# Side-chain replacements in an antibody Fv against a Bacillus DNA-packaging protein

The target was a DNA-packaging protein from Bacillus, or possibly a single domain of it. The site lay mainly on helices and adjoining loops near its N-terminus, where acidic side chains were interspersed with hydrophobic and small polar ones.

Target sequence: MKISLDEAKQYLRIDGSEDDDILTSFIVAAEEYLKDAGVTNTQAERYKIAVMILVTEWYENRGVSRVSDKASYSLQSLILQLR

Starting Fv: VH: QVQLVQSGAEVKKPGASVKVSCKAFGYNFKAFLMHWVRQAPGQGLEWVGWIALLMGVSRYAQKFQGRVTMTRDTSISTAYMELSRLRSDDTAVYYCARPSYYSSRGIGSWGQGTMVTVSS VL: DIQMTQSPSSVSASVGDRVTIACQASQYISDYLNWYQQRPGKAPQLLIYKATSLQSGVPSRFSGSGSGTDFTLTINSLQPEDFATYYCQQLDIYSGTFGGGTKLEIK

Predicted starting complex, target first:
């Protein structure tokens, strides 16, 4: 399933284009993270949610590539569902 | 003010590897992707892929998957493209290029190109 | 990967003519389409992005149209400096496929 930059910007409520390249890198990094975590079902809508959790965490904490405890619980549940 | 300066021409034998460098000036290096595009003599443009300079993630055109590796050294604002198992049809000018300043939709700034010649 | 088919491969025209170049995507790409000009021996230059948006510094005689799969670059009132090769490109976060190019020759 393709993840659109416009979808990520809508999810994060971003109006400008200053961070387009950074957001692109977060989307791609999120997809790699989920693949490395064993996600195989990339066609479910919940896959998009898992991607957006990661992108949101990294965008809001730019320069720190870790996931908050709250986001970690939601993400782990989605990963188990998508395996 | 944006300037991309590439390494010099290279001559390689089939089966070798080449690593082209692209040093960036005049902007926040980490804030933009770096694209690589090649052009064989007398031929059209061919997209090789991009690397995200902050996180180091990349995407490659299917044709180059398994033979190309893009890297960067952020301490010297330099991106690299390495192509392995070279063959004669890899002879081309290789460009690094940066997306337009306010949009990822188009590629607005190009390096001068690096000629890579593969011959026996 | 998405394939981009560009036509014609070459065109001859006179100064003052209107020239139209077509580009077709192998699948729906919305407005993720760019146009570039390349003069001999030079790096490409962006003309149009987002199918219809004119890059800063590009003359208004250049225009882009289309969305989805079928796109057109139009040059109104061709000038001597417009002698070049033109490329379309699909560009999104996953790929950046170029068309085969259209060489514009001045009669």
């Amino acid at each position: 399933m393709k993840i659109s930059l416009d979808e990520a910007k809508q999810y994060l409520r971003i109006d400008g284009s200053e961070d387009d390249d950074i957001l692109t890198s977060f989307i791609v990094a999120a997809e790699e993270y989920l693949k490395d975590a064993g996600v195989t079902n990339t066609q479910a809508e919940r896959y998009k949610i898992a991607v957006m959790i990661l992108v949101t965490e990294w965008y809001e904490n730019r320069g720190v590539s870790r996931v908050s405890d709250k986001a970690s619980y939601s993400l782990q549940s989605l990963i188990l569902q998508l395996r | 003010q944006v300037q991309l300066v590439q390494s010099g021409a290279e001559v390689k034998k089939p089966g070798a590897s080449v690593k082209v460098s692209c040093k960036a000036f005049g902007y926040n290096f980490k804030a933009f992707l770096m694209h690589w595009v090649r052009q064989a003599p007398g031929q059209g443009l061919e997209w090789v892929g991009w690397i995200a300079l902050l996180m180091g993630v990349s995407r490659y055109a299917q044709k180059f998957q398994g033979r190309v590796t893009m890297t960067r050294d952020t301490s010297i604002s330099t991106a690299y493209m390495e192509l392995s198992r070279l063959r004669s049809d890899d002879t081309a000018v290789y460009y690094c290029a940066r997306p337009s300043y306010y949009s990822s939709r188009g590629i607005g700034s190009w390096g001068q190109g690096t000629m890579v010649t593969v011959s026996s | 990967d998405i394939q981009m088919t560009q036509s014609p491969s070459s065109v001859s025209a006179s100064v003052g003519d209107r020239v139209t170049i077509a580009c077709q995507a192998s699948q729906y790409i919305s407005d993720y389409l760019n146009w570039y000009q390349q003069r001999p021996g030079k790096a490409p230059q962006l003309l149009i992005y987002k199918a219809t948006s004119l890059q800063s510094g590009v003359p208004s005689r250049f225009s882009g149209s289309g969305s989805g799969t079928d796109f057109t670059l139009t040059i109104n009132s061709l000038q001597p400096e417009d002698f070049a090769t033109y490329y379309c490109q699909q560009l999104d976060i996953y790929s950046g496929t170029f068309g085969g190019g259209t060489k514009l020759e001045i009669k």

Binder residues are labelled VH or VL, and numbering runs sequentially along each chain rather than following an antibody scheme. All structures and binding changes were computed, not measured. Each variant was made from the running best, initially the starting Fv, and compared with it.

## Variant 1: VH Ser103Arg and VL Tyr32Phe

VH Ser103, in CDR-H3, grazed target Ser17 and Asp20, while VL Tyr32, in CDR-L1, hydrogen-bonded to target Asp6. With arginine and phenylalanine in their respective places, predicted binding was weaker. The variant could not be placed reliably on the target. Phenylalanine lacks the hydroxyl for the bond to target Asp6, a plausible cost, although the replacements were not separated.

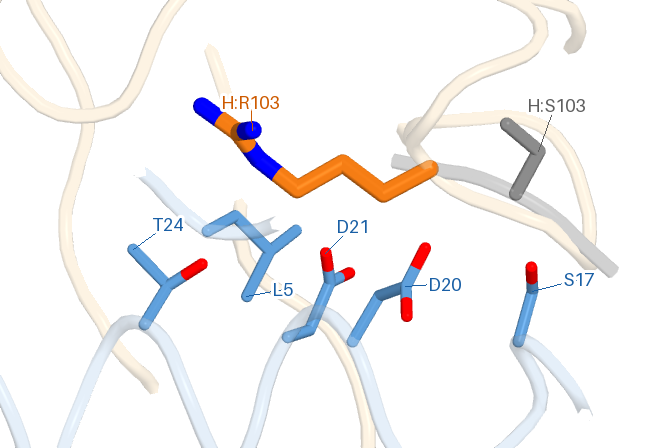
VH Ser103Arg near target Ser17, Asp20 and Asp21, with the old side chain in gray, the new one in orange and target residues in blue. The close-ups each come from a single predicted structure, whose polar contacts are dashed; a bond that most other predictions lack is treated as absent in the text.

## Variant 2: VH Ser103Tyr

The same VH serine, at the edge of target Ser17 and Asp20, was replaced by tyrosine alone. The variant underperformed in silico, and its binding geometry was uncertain. An aromatic ring may have been too bulky for this part of the loop.

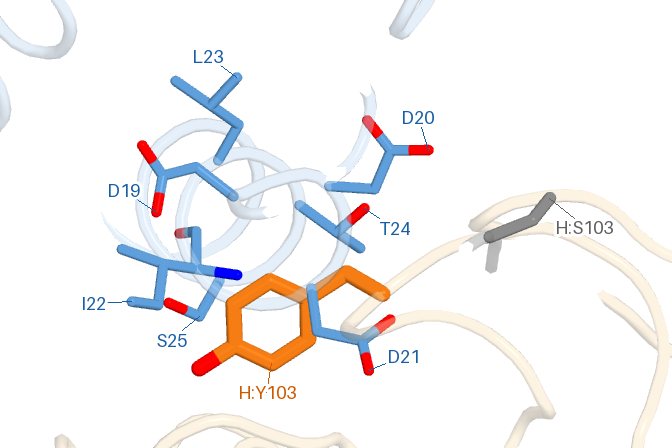
VH Ser103Tyr laid onto the earlier design's pose, beside target Asp19 through Ser25.

## Variant 3: VH Arg59Gly and VH Ser103Gly

Glycine replaced both VH Ser103 and VH Arg59, a CDR-H2 residue that lay against target Val28 and formed a salt bridge with target Glu31. The predicted effect was negative. No dependable structure emerged, but glycine can supply neither arginine's charge nor its packing surface. Added backbone flexibility at either position may also have contributed.

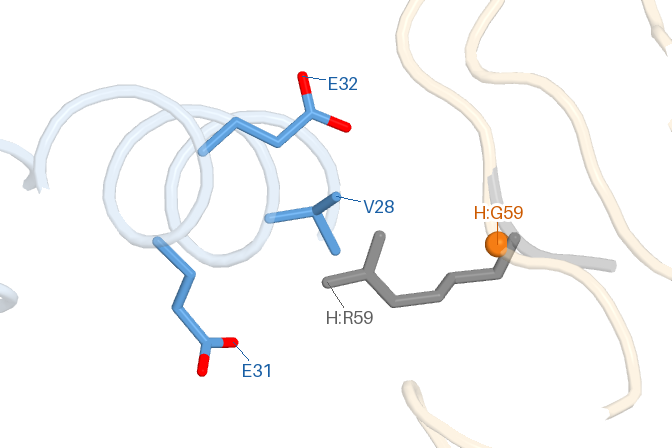
VH Arg59Gly with target Val28, Glu31 and Glu32.

## Variant 4: VH Val57Thr and VL Tyr94Pro

Threonine replaced VH Val57, which contacted target Ser25, Val28 and Ala29 from CDR-H2. Proline replaced VL Tyr94, a CDR-L3 residue that rested against target Lys2 and Glu31 and hydrogen-bonded to that glutamate and the target Ile3 backbone. The modelled interaction got weaker, and the new contacts were unresolved. Either added polarity on a largely hydrophobic patch or removal of the tyrosine could have been responsible.

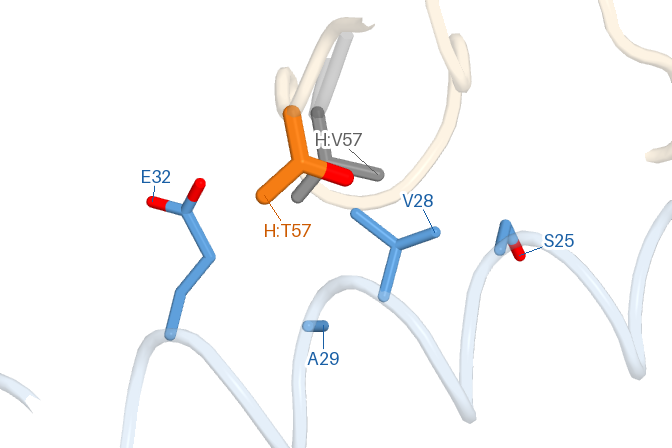
VH Val57Thr with target Ser25, Val28, Ala29 and Glu32.

## Variant 5: VL Tyr94Asp

VL Tyr94, which linked the target's N-terminal segment to its Glu31, was changed to aspartate. This variant underperformed the running best in silico and gave no trustworthy pose. Aspartate was probably too short to span the same gap, and its charge would be poorly suited to target Glu31.

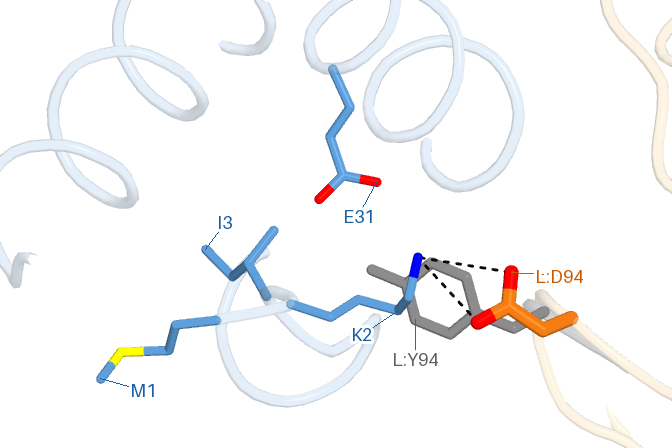
VL Tyr94Asp with target Met1, Lys2, Ile3 and Glu31.

## Variant 6: VH Phe32Trp and VL Tyr94Phe

VH Phe32, which leaned on target Asp21 from CDR-H1, became tryptophan, and VL Tyr94, the partner of target Ile3 and Glu31, became phenylalanine. Predicted binding was much weaker, with no reliable arrangement of the complex. Loss of the hydrogen-bonding hydroxyl at VL position 94 was a likely factor, but the larger VH ring could not be excluded.

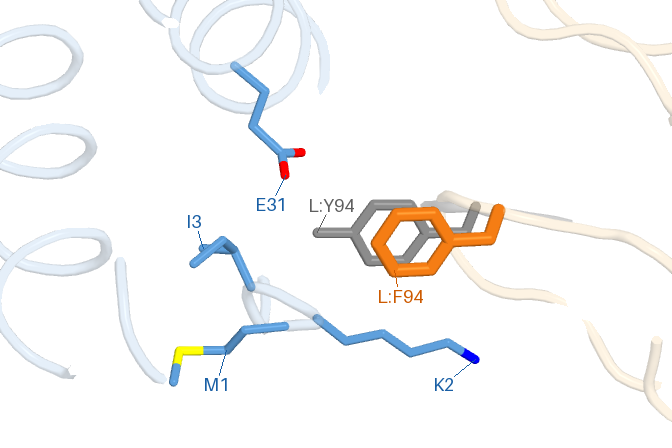
VL Tyr94Phe superimposed on the earlier design's pose, with target Lys2, Ile3 and Glu31.

## Variant 7: VL Ile93Tyr

Tyrosine replaced VL Ile93, a CDR-L3 residue nestled against target Leu5, Thr24 and Ile27. The predicted effect was negative. The resulting contacts could not be assigned, but this mostly aliphatic patch may suit a compact branched side chain better than a long ring with a polar tip.

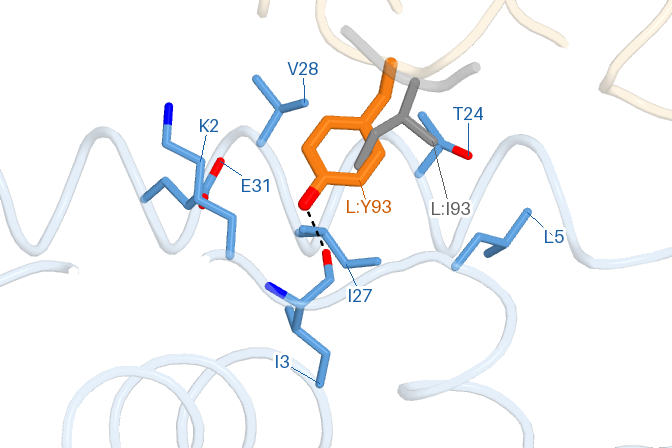
VL Ile93Tyr among target residues including Leu5, Thr24 and Ile27.

## Variant 8: VL Tyr94Val

Valine took the place of VL Tyr94 beside target Lys2, Ile3 and Glu31. The modelled interaction got much weaker, and the Fv's placement was uncertain. Like every other replacement tried here, valine removed the phenolic hydroxyl, suggesting that the position needed both reach and hydrogen bonding. The contacts did not explain why it cost more than aspartate.

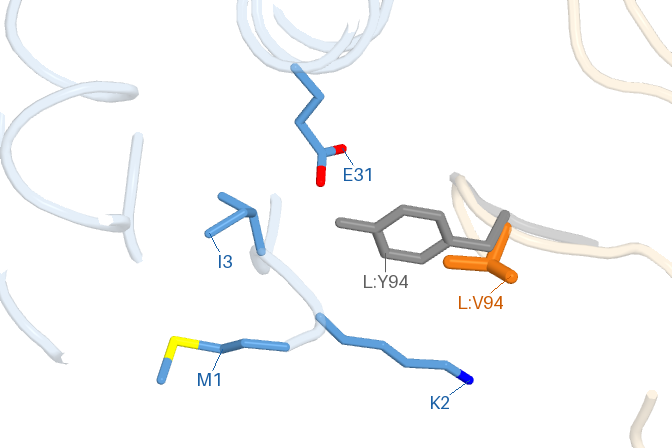
VL Tyr94Val laid onto the earlier design's pose, with target Lys2, Ile3 and Glu31.

## Variant 9: VH Leu33Ala

VH Leu33, in CDR-H1, contacted target Asp21 and Thr24 and made a backbone hydrogen bond with that aspartate. Shortening it to alanine had a strongly negative predicted effect. No dependable pose was obtained. Because alanine retains the same backbone groups, lost side-chain packing was the likelier cause.

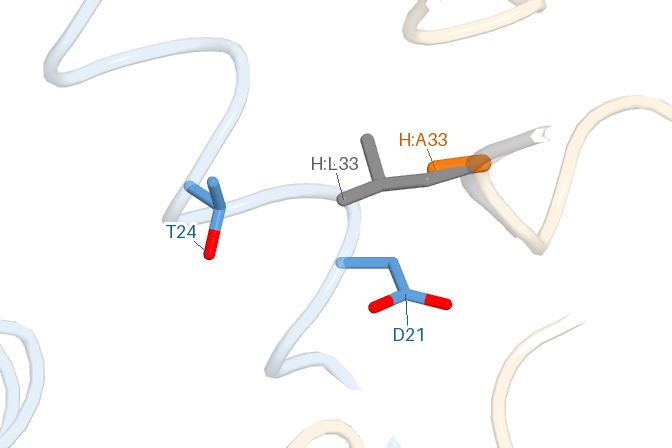
VH Leu33Ala superimposed on the earlier design's pose, with target Asp21 and Thr24.

## Variant 10: VH Pro99Lys and VL Ile93Val

Lysine replaced VH Pro99, which met target Asp21 from CDR-H3, and valine replaced VL Ile93 against target Leu5, Thr24 and Ile27. The variant underperformed by a wide margin in silico, leaving its contacts unresolved. Removing proline may have loosened the loop despite lysine's complementary charge, and valine may have underfilled the aliphatic patch.

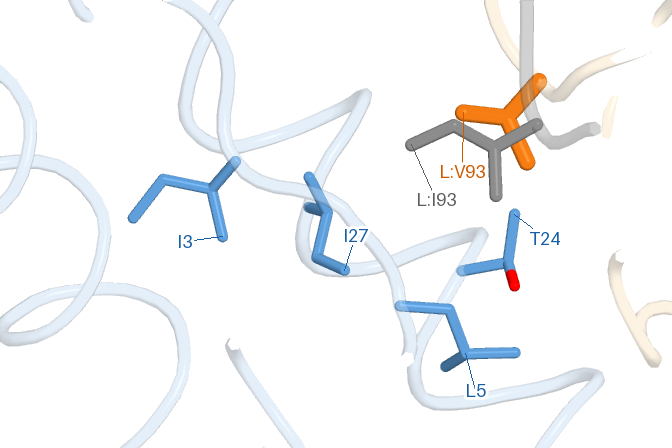
VL Ile93Val with target Ile3, Leu5, Thr24 and Ile27.

## Variant 11: VH Phe32Tyr

VH Phe32, resting on target Asp21, was replaced by tyrosine. Predicted binding was stronger, and this variant became the running best. Tyrosine lay against the same aspartate without a new hydrogen bond to the target, so the contacts did not explain the gain. Its hydroxyl may have suited the polar surroundings while preserving the ring's shape.

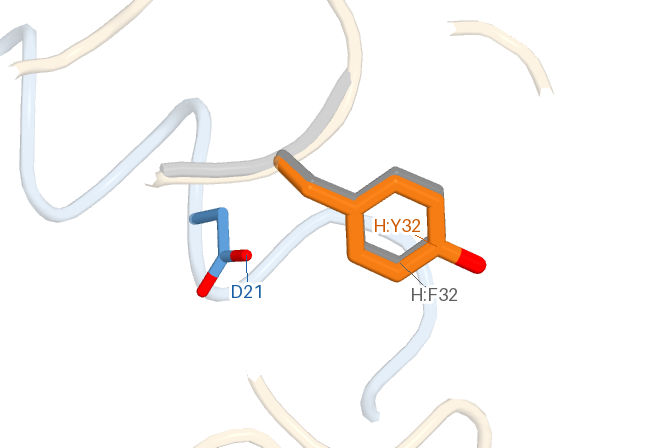
VH Phe32Tyr beside target Asp21.

## Variant 12: VH Trp50Phe and VH Tyr102Ser

VH Trp50, covering target Thr24 and Val28 from CDR-H2, became phenylalanine, and VH Tyr102, which brushed target Ser17 from CDR-H3, became serine. The variant outperformed the running best in silico, and both replacements were carried forward alongside VH Tyr32.

VH Phe50 kept the tryptophan's partners, while VH Ser102 contacted target Asp20. Nearby, VH Leu54 gained contact with target Phe26 and VH Met55 gained a backbone hydrogen bond with target Ser25, although VH Val57 lost contact with that serine. The smaller side chains may have let the loops settle more favorably on the helix, but neither could be credited individually.

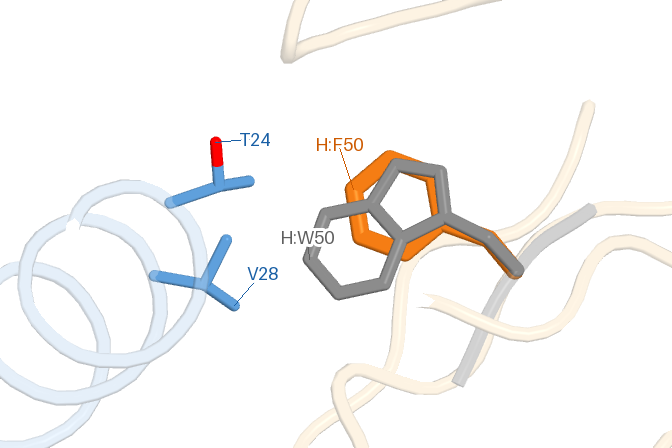
VH Trp50Phe with target Thr24 and Val28.

## Variant 13: VH Arg59Gln

Glutamine replaced VH Arg59, which touched target Val28 and paired with target Glu31. The modelled interaction got weaker. Glutamine preserved the valine contact but not the salt bridge. Consistent with the earlier glycine variant, this suggested that the positive charge mattered beyond packing alone.

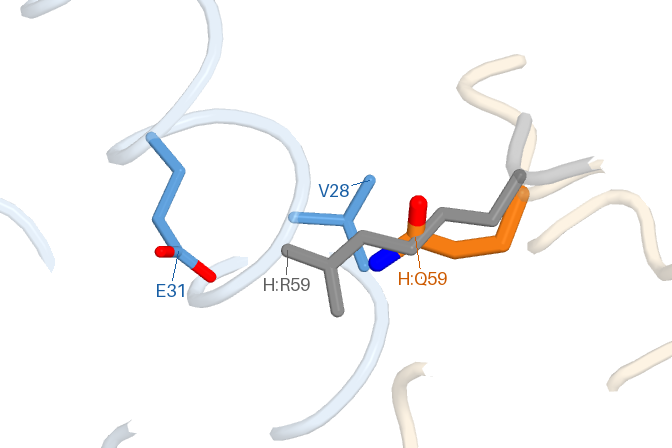
VH Arg59Gln with target Val28 and Glu31.

## Variant 14: VH Tyr32Phe and VL Ile93Lys

VH Tyr32, by now only skimming target Asp21, was returned to phenylalanine, and VL Ile93, against target Thr24 and Ile27, became lysine. Predicted binding was far weaker.

VH Phe32 rested on target Asp21, but the lysine made only glancing contacts with target Ile3, Ser4, Leu5, Thr24 and Val28. VH Phe50 lost contact with target Thr24, and VL Tyr94 lost its bond to the target Ile3 backbone, although VH Met55 reached target Trp58. A charge on the aliphatic patch probably disturbed its neighbors, and undoing the favorable VH replacement may have added to the loss.

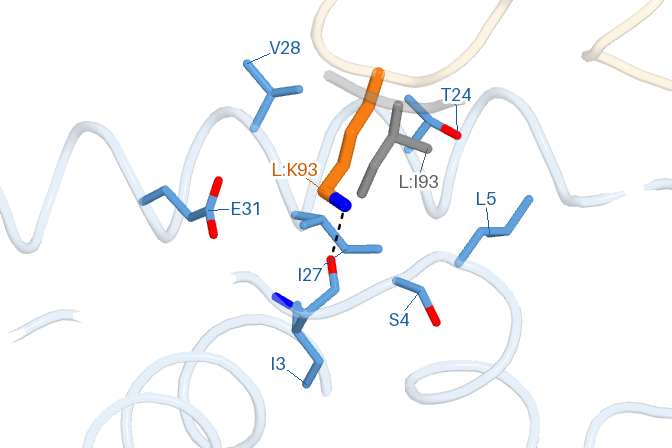
VL Ile93Lys among target residues including Ile3, Leu5, Thr24 and Ile27.

## Variant 15: VH Tyr32Leu

Leucine alone replaced VH Tyr32 at its light contact with target Asp21. The predicted effect was strongly negative. Leucine touched the aspartate just as lightly, but VH Met55 lost both its packing and its backbone hydrogen bond with target Ser25, and VL Asp31 came close to the like-charged target Asp6. These distant changes suggested that the aromatic ring helped to shape the loops or orient the Fv.

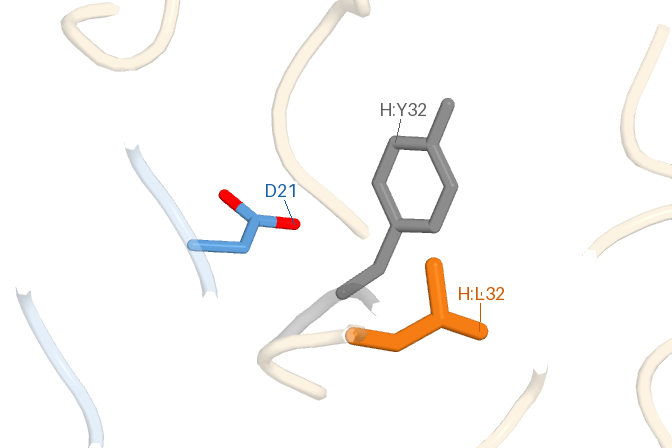
VH Tyr32Leu beside target Asp21.

## Variant 16: VH Tyr32Met and VL Ile93Phe

Methionine replaced VH Tyr32 near target Asp21, and phenylalanine replaced VL Ile93 against target Thr24 and Ile27. The modelled interaction got far weaker, and no reliable geometry emerged. Both may have contributed, since removing the VH ring and introducing a ring at this VL position had each been unfavorable alone.

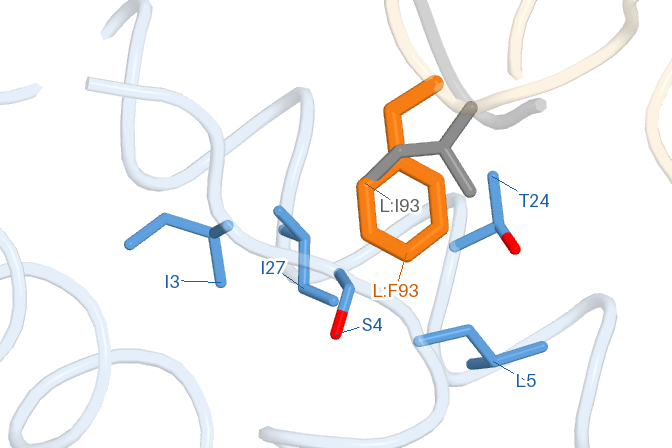
VL Ile93Phe with target Ile3, Ser4, Leu5, Thr24 and Ile27.

## Variant 17: VH Lys30Thr and VH Leu54Tyr

VH Lys30, a CDR-H1 residue without a consistent target partner, became threonine, and VH Leu54, against target Ile22 and Phe26 from CDR-H2, became tyrosine. The variant outperformed the running best in silico, and both replacements were kept.

VH Tyr54 retained the leucine's partners, whereas VH Thr30 formed no lasting contact. VH Ala52 gained a backbone hydrogen bond with target Ser25, and VH Val57 regained contact with that serine. A broader aromatic surface against target Phe26 was a plausible explanation, but an indirect effect of the threonine remained possible.

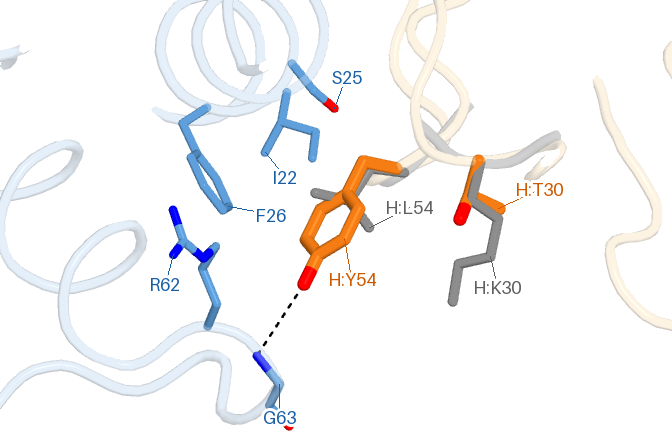
VH Leu54Tyr and VH Lys30Thr with target Ile22, Ser25, Phe26, Arg62 and Gly63.

## The final design and the target's preferences

Variant 17 was the best design overall, carrying VH Lys30Thr, Phe32Tyr, Trp50Phe, Leu54Tyr and Tyr102Ser with VL unchanged. Its predicted binding was far stronger than that of the starting Fv, and its interface was modelled with confidence.

Final Fv: VH: QVQLVQSGAEVKKPGASVKVSCKAFGYNFTAYLMHWVRQAPGQGLEWVGFIALYMGVSRYAQKFQGRVTMTRDTSISTAYMELSRLRSDDTAVYYCARPSYSSSRGIGSWGQGTMVTVSS VL: DIQMTQSPSSVSASVGDRVTIACQASQYISDYLNWYQQRPGKAPQLLIYKATSLQSGVPSRFSGSGSGTDFTLTINSLQPEDFATYYCQQLDIYSGTFGGGTKLEIK

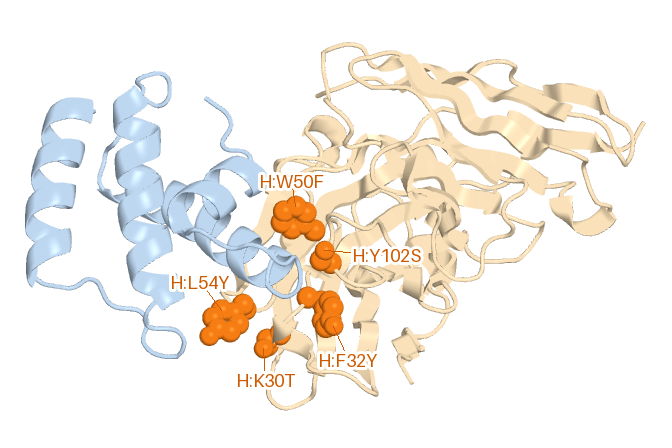
The final complex, with the target in pale blue, the binder in pale orange and side chains that differ from the start as orange spheres.

The predictions favored hydrophobic coverage of the target helix from Ile22 to Ala29. VH Leu33, Phe50, Tyr54, Met55 and Val57 supplied it together with VL Ile93, while VH Ala52 and Met55 made backbone hydrogen bonds with target Ser25. Tyrosine was the preferred residue at VH position 32 despite little direct contact.

Around this core, the predictions favored polar partners for the target's acidic residues. Target Glu31 was met by a positive charge at VH position 59 and a tyrosine at VL position 94, which also bonded to the target Ile3 backbone. VL Tyr32 bonded to target Asp6. In CDR-H3, the small side chains of VH Ser102 and Ser104 bonded to target Asp20 and VH Ser103 to target Asp21, while VH Tyr101 lay against target Ser17 and Glu18.

The predictions argued most strongly against truncating VH Leu33, exchanging the ring at VH position 32 for an aliphatic chain, or replacing VL Tyr94. They also disfavored neutralizing VH Arg59 or enlarging VH Ser103. At VL position 93 they favored isoleucine: tyrosine was unfavorable on its own, and valine, lysine and phenylalanine appeared only in paired variants that underperformed heavily in silico.